A binder for this site has a mixed chemical problem to solve: it must cover hydrophobic side chains while offering partners to nearby polar groups that would otherwise bond with water. The target is a PTS EIIB type-3 domain-containing protein from Lactobacillaceae, and the binder is a helical miniprotein of 87 residues.

Target sequence: MLFYKYQLSTGDAIMKNVLLVCGQGISSQLFLGEAKRTAETQRVPLHFSATSLMEVTPELLAEQDLVLLAPQVAYQAKMRAKIGDQVQTAPIPNDIYGWLNSQALVKYACHQLNFAPAAVTVAY

Starting binder: SSKELEKFAAELKKALENKDYQRAFKLAKNFIKKYKNDPEIMRKHFDVVGKLFKEQAKKDPEHAEELIFISDVQYEQYEKLLKKLKQ

The two are predicted to dock like this:
Amino acid sequence: MLFYKYQLSTGDAIMKNVLLVCGQGISSQLFLGEAKRTAETQRVPLHFSATSLMEVTPELLAEQDLVLLAPQVAYQAKMRAKIGDQVQTAPIPNDIYGWLNSQALVKYACHQLNFAPAAVTVAY
Amino acid sequence: SSKELEKFAAELKKALENKDYQRAFKLAKNFIKKYKNDPEIMRKHFDVVGKLFKEQAKKDPEHAEELIFISDVQYEQYEKLLKKLKQ
């Protein structure tokens, strides 16, 4: 444990807030727990939270650096109107979503925010 | 194994009937994590998930659209894996 998280060991990284949004509250909760655990164990500076289309509010959106949309809602005009342009938004890719791949979700979030996670330079 | 799939199906059905969708998806994620490299077991897994989600959608109209959508996306991703393996 001693050496793999050096860049995160002091909390020097700027934390980014990522909101997962789904249609009815199922899909976002699906990823939330493991995404949080993945960010913690890999020392990625992301705070995950989750909501549904019906529960999302302007106040919640104002706290976010990134909104990730379940594919079910990503292309709905109602969702786009509710979020507008106040925060960076992206759909969760179907392969990440269908395989329930929370580790890939964390990497995807980092890519959308234009920072490499403390992605351990992969030892090949 | 067939026995582990039967246990998964029973636990998933119970969780869905209780509308405990957090538990339902935790069961599914754990099964996928364990068997993702076995195409035959994964086919049966997604068949079970699809059947039970569609049955639950009839009982829970509020969540029906999302339950069906999740199952459909999972099946599409599995079908893509099958096409890749047949090349």
């Amino acid at each position: 444990m001693l050496f793999y998280k050096y860049q995160l060991s002091t909390g020097d990284a700027i934390m980014k807030n990522v909101l997962l949004v789904c249609g009815q509250g199922i899909s976002s909760q699906l990823f939330l727990g493991e995404a949080k655990r993945t960010a913690e164990t890999q020392r990625v500076p992301l705070h995950f939270s989750a909501t549904s289309l019906m529960e999302v509010t302007p106040e919640l959106l104002a706290e976010q650096d990134l909104v990730l949309l379940a594919p079910q809602v990503a292309y709905q005009a109602k969702m786009r109107a509710k979020i507008g342009d106040q925060v960076q938004t992206a759909p969760i890719p179907n392969d990440i979503y269908g395989w329930l791949n929370s580790q890939a979700l964390v990497k995807y979030a980092c890519h959308q925010l234009n920072f490499a996670p403390a992605a351990v330079t992969v030892a090949y | 194994s067939s026995k582990e799939l039967e246990k998964f199906a029973a636990e998933l059905k119970k969780a869905l009937e209780n509308k405990d969708y957090q538990r339902a998806f935790k069961l599914a994620k754990n099964f996928i994590k364990k068997y993702k490299n076995d195409p035959e077991i994964m086919r049966k897994h997604f068949d079970v998930v699809g059947k039970l989600f569609k049955e639950q959608a009839k009982k829970d109209p509020e969540h029906a659209e999302e339950l069906i959508f999740i199952s459909d996306v999972q099946y599409e991703q599995y079908e893509k894996l099958l096409k890749k393996l047949k090349q």

All structures and effects on binding here are a prediction model's estimates, presumably reasonable but never measured. Every change is made in the binder.

Trial 1 makes F46M in helix 3 and is predicted to be neutral. The phenylalanine rests against target W99, whereas methionine finds no lasting partner. New contacts elsewhere, including binder I70 against target S27, may compensate. The starting design remains the running best.

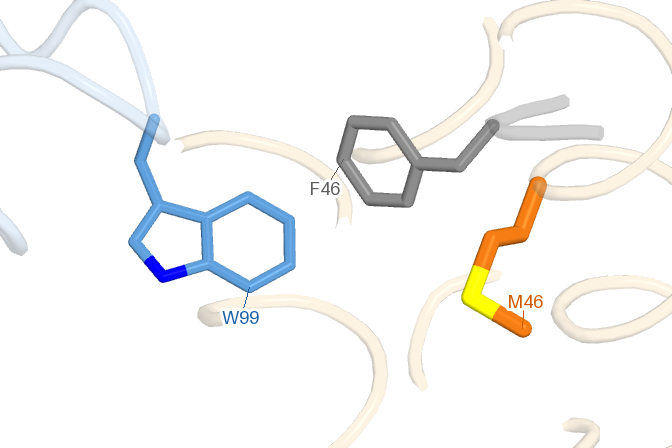
F46M beside target W99, with the old side chain gray, the new one orange and the target blue. The close-ups each come from a single predicted structure, whose polar contacts are dashed; a bond that most other predictions lack is treated as absent in the text.

Trial 2 combines E66K and Q74L in helix 4, and predicted affinity falls sharply. Binder E66 hydrogen-bonds to the target backbone from Q24 through S27 and to the S27 side chain, while binder Q74 bonds to the backbone of target G98. Neither new side chain offers the same chemistry. The variant cannot be placed reliably, and the two effects cannot be separated here.

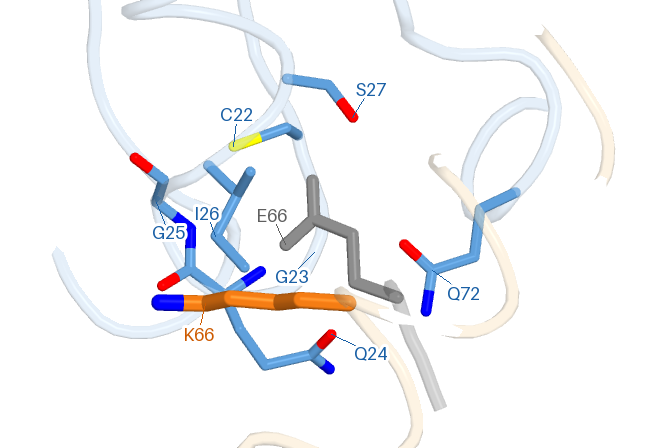
E66K overlaid on the earlier pose, with target C22 through S27 and Q72.

Trial 3, K29N in helix 2, is predicted to be beneficial. Lysine lies against target L30 and L100 and forms a salt bridge with target E34; asparagine instead bonds to the backbone of target W99. Binder I70 gains contact with target I26 and S27, and binder Q22 bonds to the backbone of target Q29, though some packing on target W99 and L100 is lost. The shorter side chain may let the helices settle more favorably. K29N is carried forward.

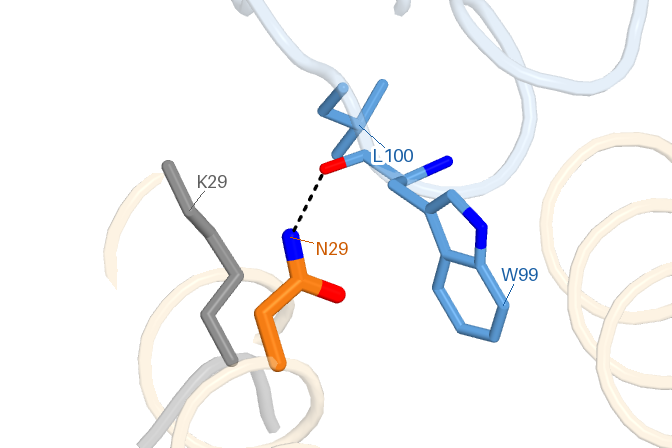
K29N near target W99 and L100, with the old binder overlaid on the new pose.

Trial 4 places H63Y in the loop before helix 4, and the modelled interaction gets much weaker. Both rings touch target Q24 and I26, but binder E66 loses a backbone hydrogen bond to target Q24 and its contact with target Q72. Binder Q22 also loses its bond. The larger ring may disturb how its neighbors sit.

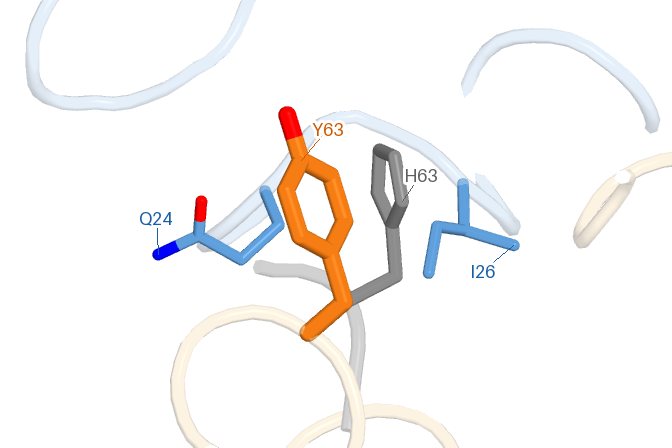
H63Y with target Q24 and I26.

Trial 5 pairs V73Q with Q74W in helix 4, and the predicted effect is strongly negative. Binder V73 fits against target N94, Y97 and G98, with binder Q74 also meeting that glycine. No dependable arrangement emerges for the variant. Extra bulk could crowd this close approach, but neither change is tested alone.

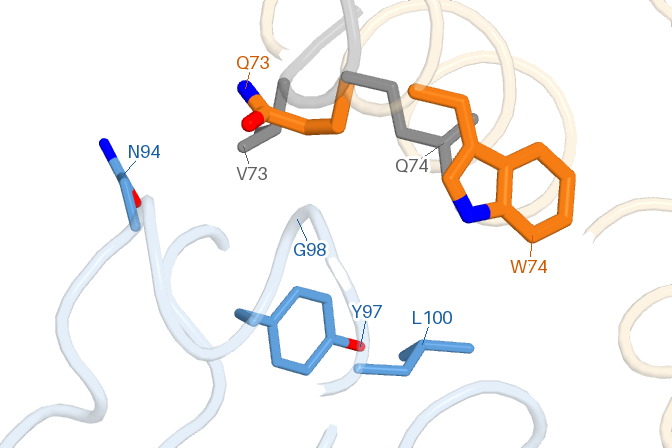
V73Q and Q74W with target N94, Y97, G98 and L100.

Trial 6, E66Y, is expected to reduce affinity greatly. The glutamate sits where a target loop enters a helix, a place where backbone NH groups typically welcome a negative charge. A bulky, neutral tyrosine probably cannot replace the carboxylate, and the variant's placement is uncertain.

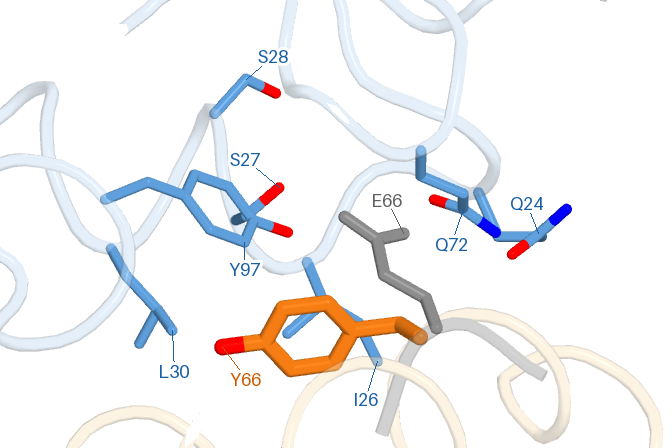
E66Y overlaid on the earlier pose, near target Q24, I26, S27 and Q72.

In trial 7, Q77R in helix 4, predicted affinity drops steeply. Glutamine nestles against target N94, D95 and W99. Arginine might seem a natural partner for the aspartate, yet no convincing complex results, perhaps because it is too long for the space.

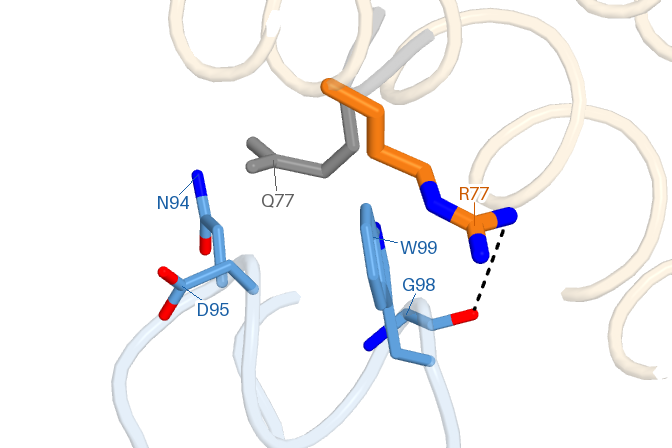
Q77R with target N94, D95, G98 and W99.

Trial 8 makes the loop changes E62T and H63W, which together are predicted to be highly deleterious. Binder position 62 still only grazes target Q24, and tryptophan keeps histidine's contacts with target Q24 and I26. Despite added packing elsewhere, binder Q22 and N29 lose their bonds to the target backbone. As with H63Y, a larger ring may shift the binder, although E62T could contribute.

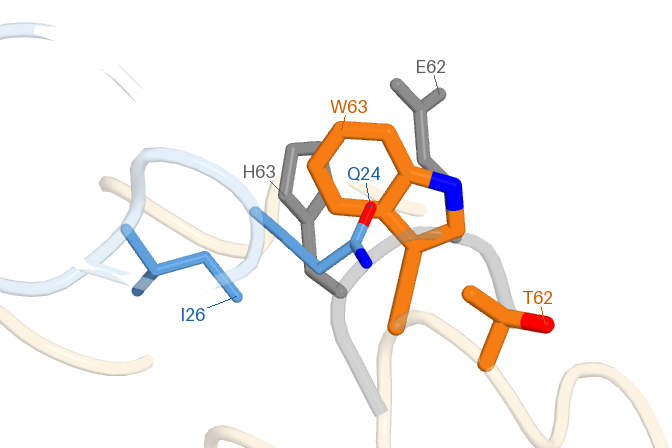
H63W and E62T with target Q24 and I26.

Trial 9 tests E66K alone, and the modelled interaction weakens greatly. With a positive amine replacing the carboxylate that bonds to target Q24 through S27, the binder has no well-defined position. This suggests that charge reversal would have been enough to explain trial 2.

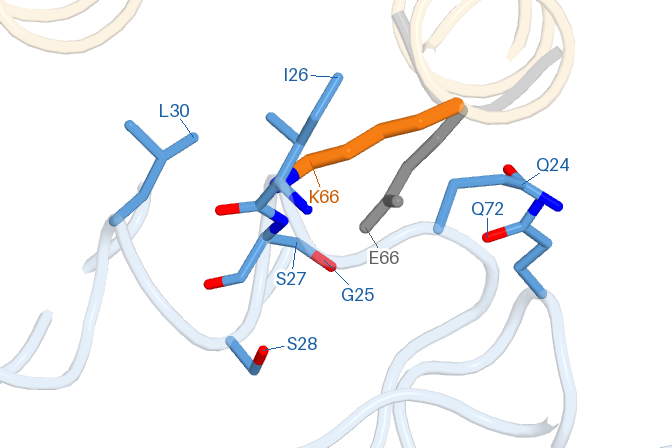
E66K overlaid on the earlier pose, near target Q24 through S28, L30 and Q72.

Trial 10 combines F69E and Q74F in helix 4, and predicted affinity rises. Binder F69 touches target P71, Q72 and Y97, of which glutamate keeps only Q72. Binder F74 stays against target G98 but gives up glutamine's hydrogen bond, and binder Q22 and N29 lose theirs too. In exchange, binder I32, M42 and F46 gain contact with target L100, W99 and G98, respectively. This nonpolar packing may outweigh the lost bonds, though neither change can be credited alone. Both join the running best.

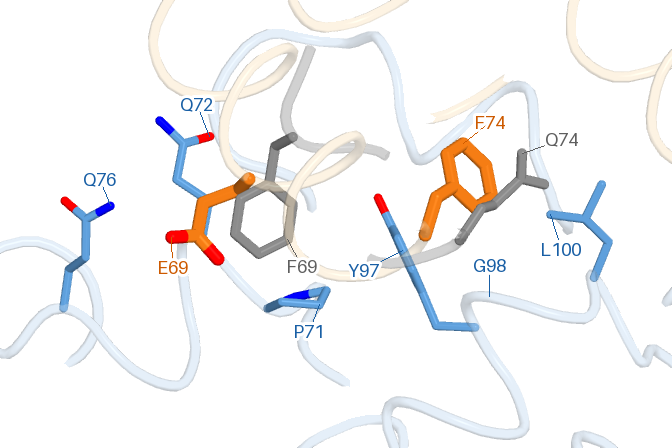
F69E and Q74F with target P71, Q72, Y97, G98 and L100.

Trial 11, Q77N, has a strongly negative predicted effect. In the running best, binder Q77 hydrogen-bonds to target W99 and the backbone of target N94. Asparagine keeps the amide but is one methylene shorter, so it may fail to span these partners. No reliable structure is available to confirm this.

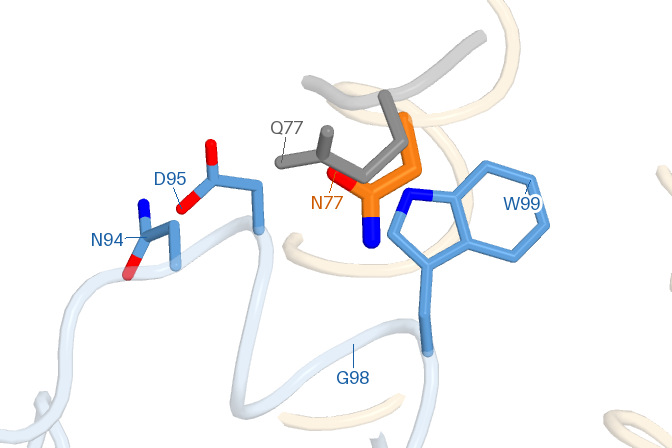
Q77N with target N94, D95, G98 and W99.

Trial 12 joins H63V to V73Y and is expected to reduce affinity substantially. Binder H63 covers target Q24 and I26, while binder V73 now meets target P71, N94 and Y97. The variant's arrangement is unresolved; lost coverage in the loop, crowding on helix 4, or both could be responsible.

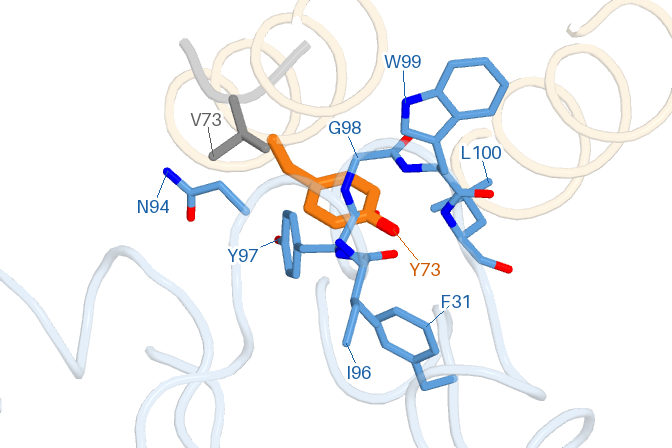
V73Y overlaid on the earlier pose, near target F31, N94 and I96 through L100.

Trial 13 makes E66Y in the updated running best, and predicted affinity falls far. The glutamate's bonds to target Q24 through S27 persist in this background, and tyrosine again yields no trustworthy placement. The packing gained in trial 10 apparently cannot substitute for them.

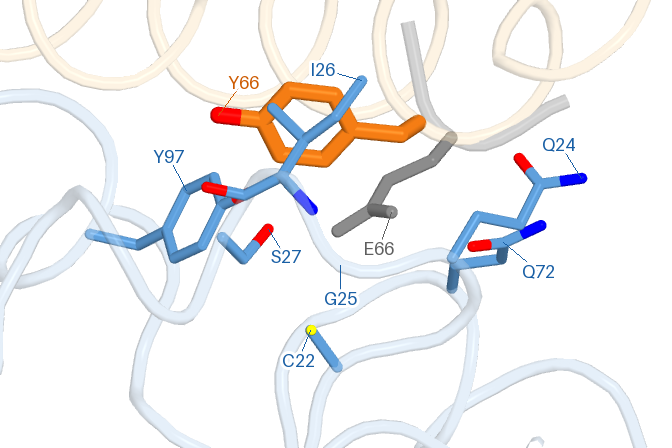
E66Y overlaid on the earlier pose, near target C22, Q24 through S27 and Y97.

Trial 14, K33Y in helix 2 with E66T, is predicted to be very deleterious. Binder K33 only brushes target E34, so suspicion falls on threonine, which lacks the charge and reach of binder E66. That remains an inference, since the changes come together and the new contacts are uncertain.

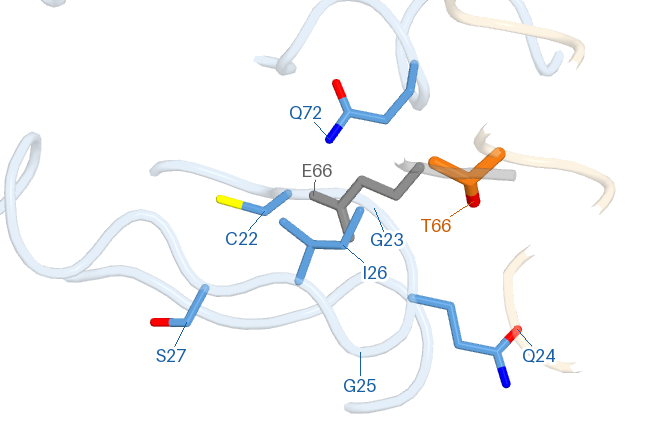
E66T with target C22 through S27 and Q72.

Trial 15 makes E65S and E66D in helix 4, and the modelled interaction becomes far weaker. Binder E65 has only glancing contact with target Q24, Q72 and M79. Aspartate preserves the charge of binder E66, yet the variant finds no clear position. A shorter carboxylate may not reach the target backbone, though E65S cannot be excluded as a cause.

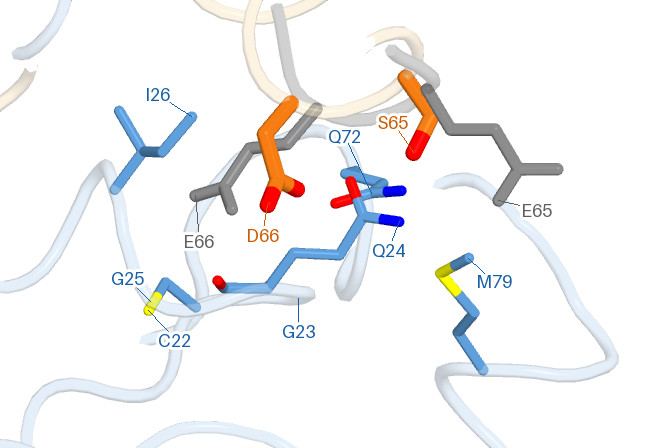
E66D and E65S overlaid on the earlier pose, near target C22 through I26, Q72 and M79.

Trial 16 combines F74M and Q77E, with a large negative predicted effect. Methionine still touches target G98, and glutamate lies against target N94, D95 and W99 without glutamine's hydrogen bonds. The packing gained in trial 10 disappears, although binder Q22 and E66 regain contacts. Losing the ring, placing an acid beside target D95, or both may explain the result.

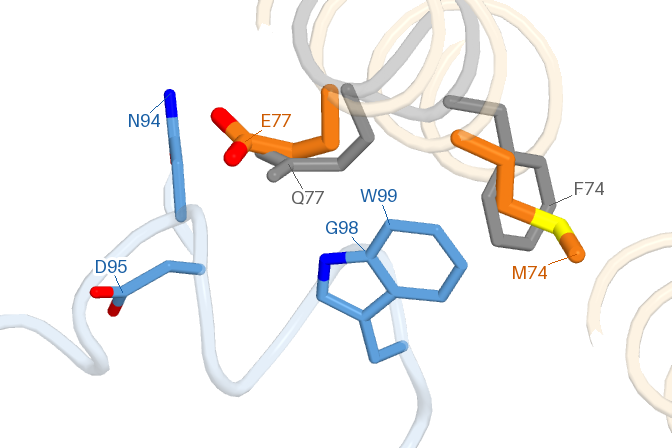
Q77E and F74M with target N94, D95, G98 and W99.

The overall best design comes from trial 10 and carries K29N, F69E and Q74F. It is predicted to be a large improvement on the start, and its interface is modelled with confidence.

Final binder: SSKELEKFAAELKKALENKDYQRAFKLANNFIKKYKNDPEIMRKHFDVVGKLFKEQAKKDPEHAEELIEISDVFYEQYEKLLKKLKQ

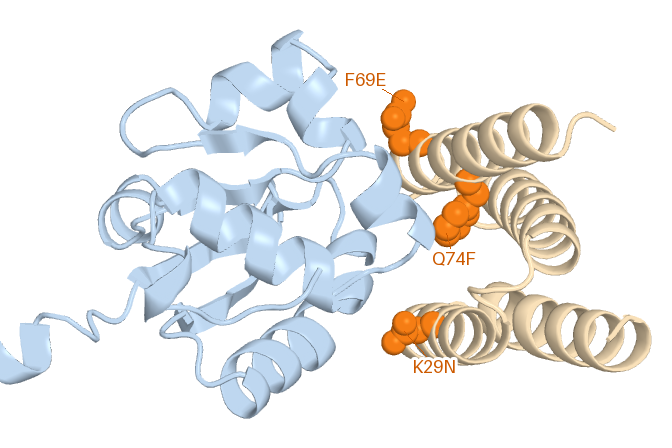
The final complex, with the target pale blue, the binder pale orange and the side chains changed by K29N, F69E and Q74F as orange spheres.

The predictions favor a binder anchored by two polar side chains: glutamate at 66, facing the target backbone from Q24 through S27, and glutamine at 77, bridging target N94 and W99. Around them they favor hydrophobic cover, with binder Y21, F25, L67 and I70 against target I26, and binder I32, M42, F46 and L81 against target W99. In the binder, asparagine is preferred to lysine at 29, and E69 with F74 is favored as a pair. The predictions argue against shortening either anchor or altering its charge, against larger rings at 63 and, on the evidence of paired changes only, against enlarging the compact valine at 73.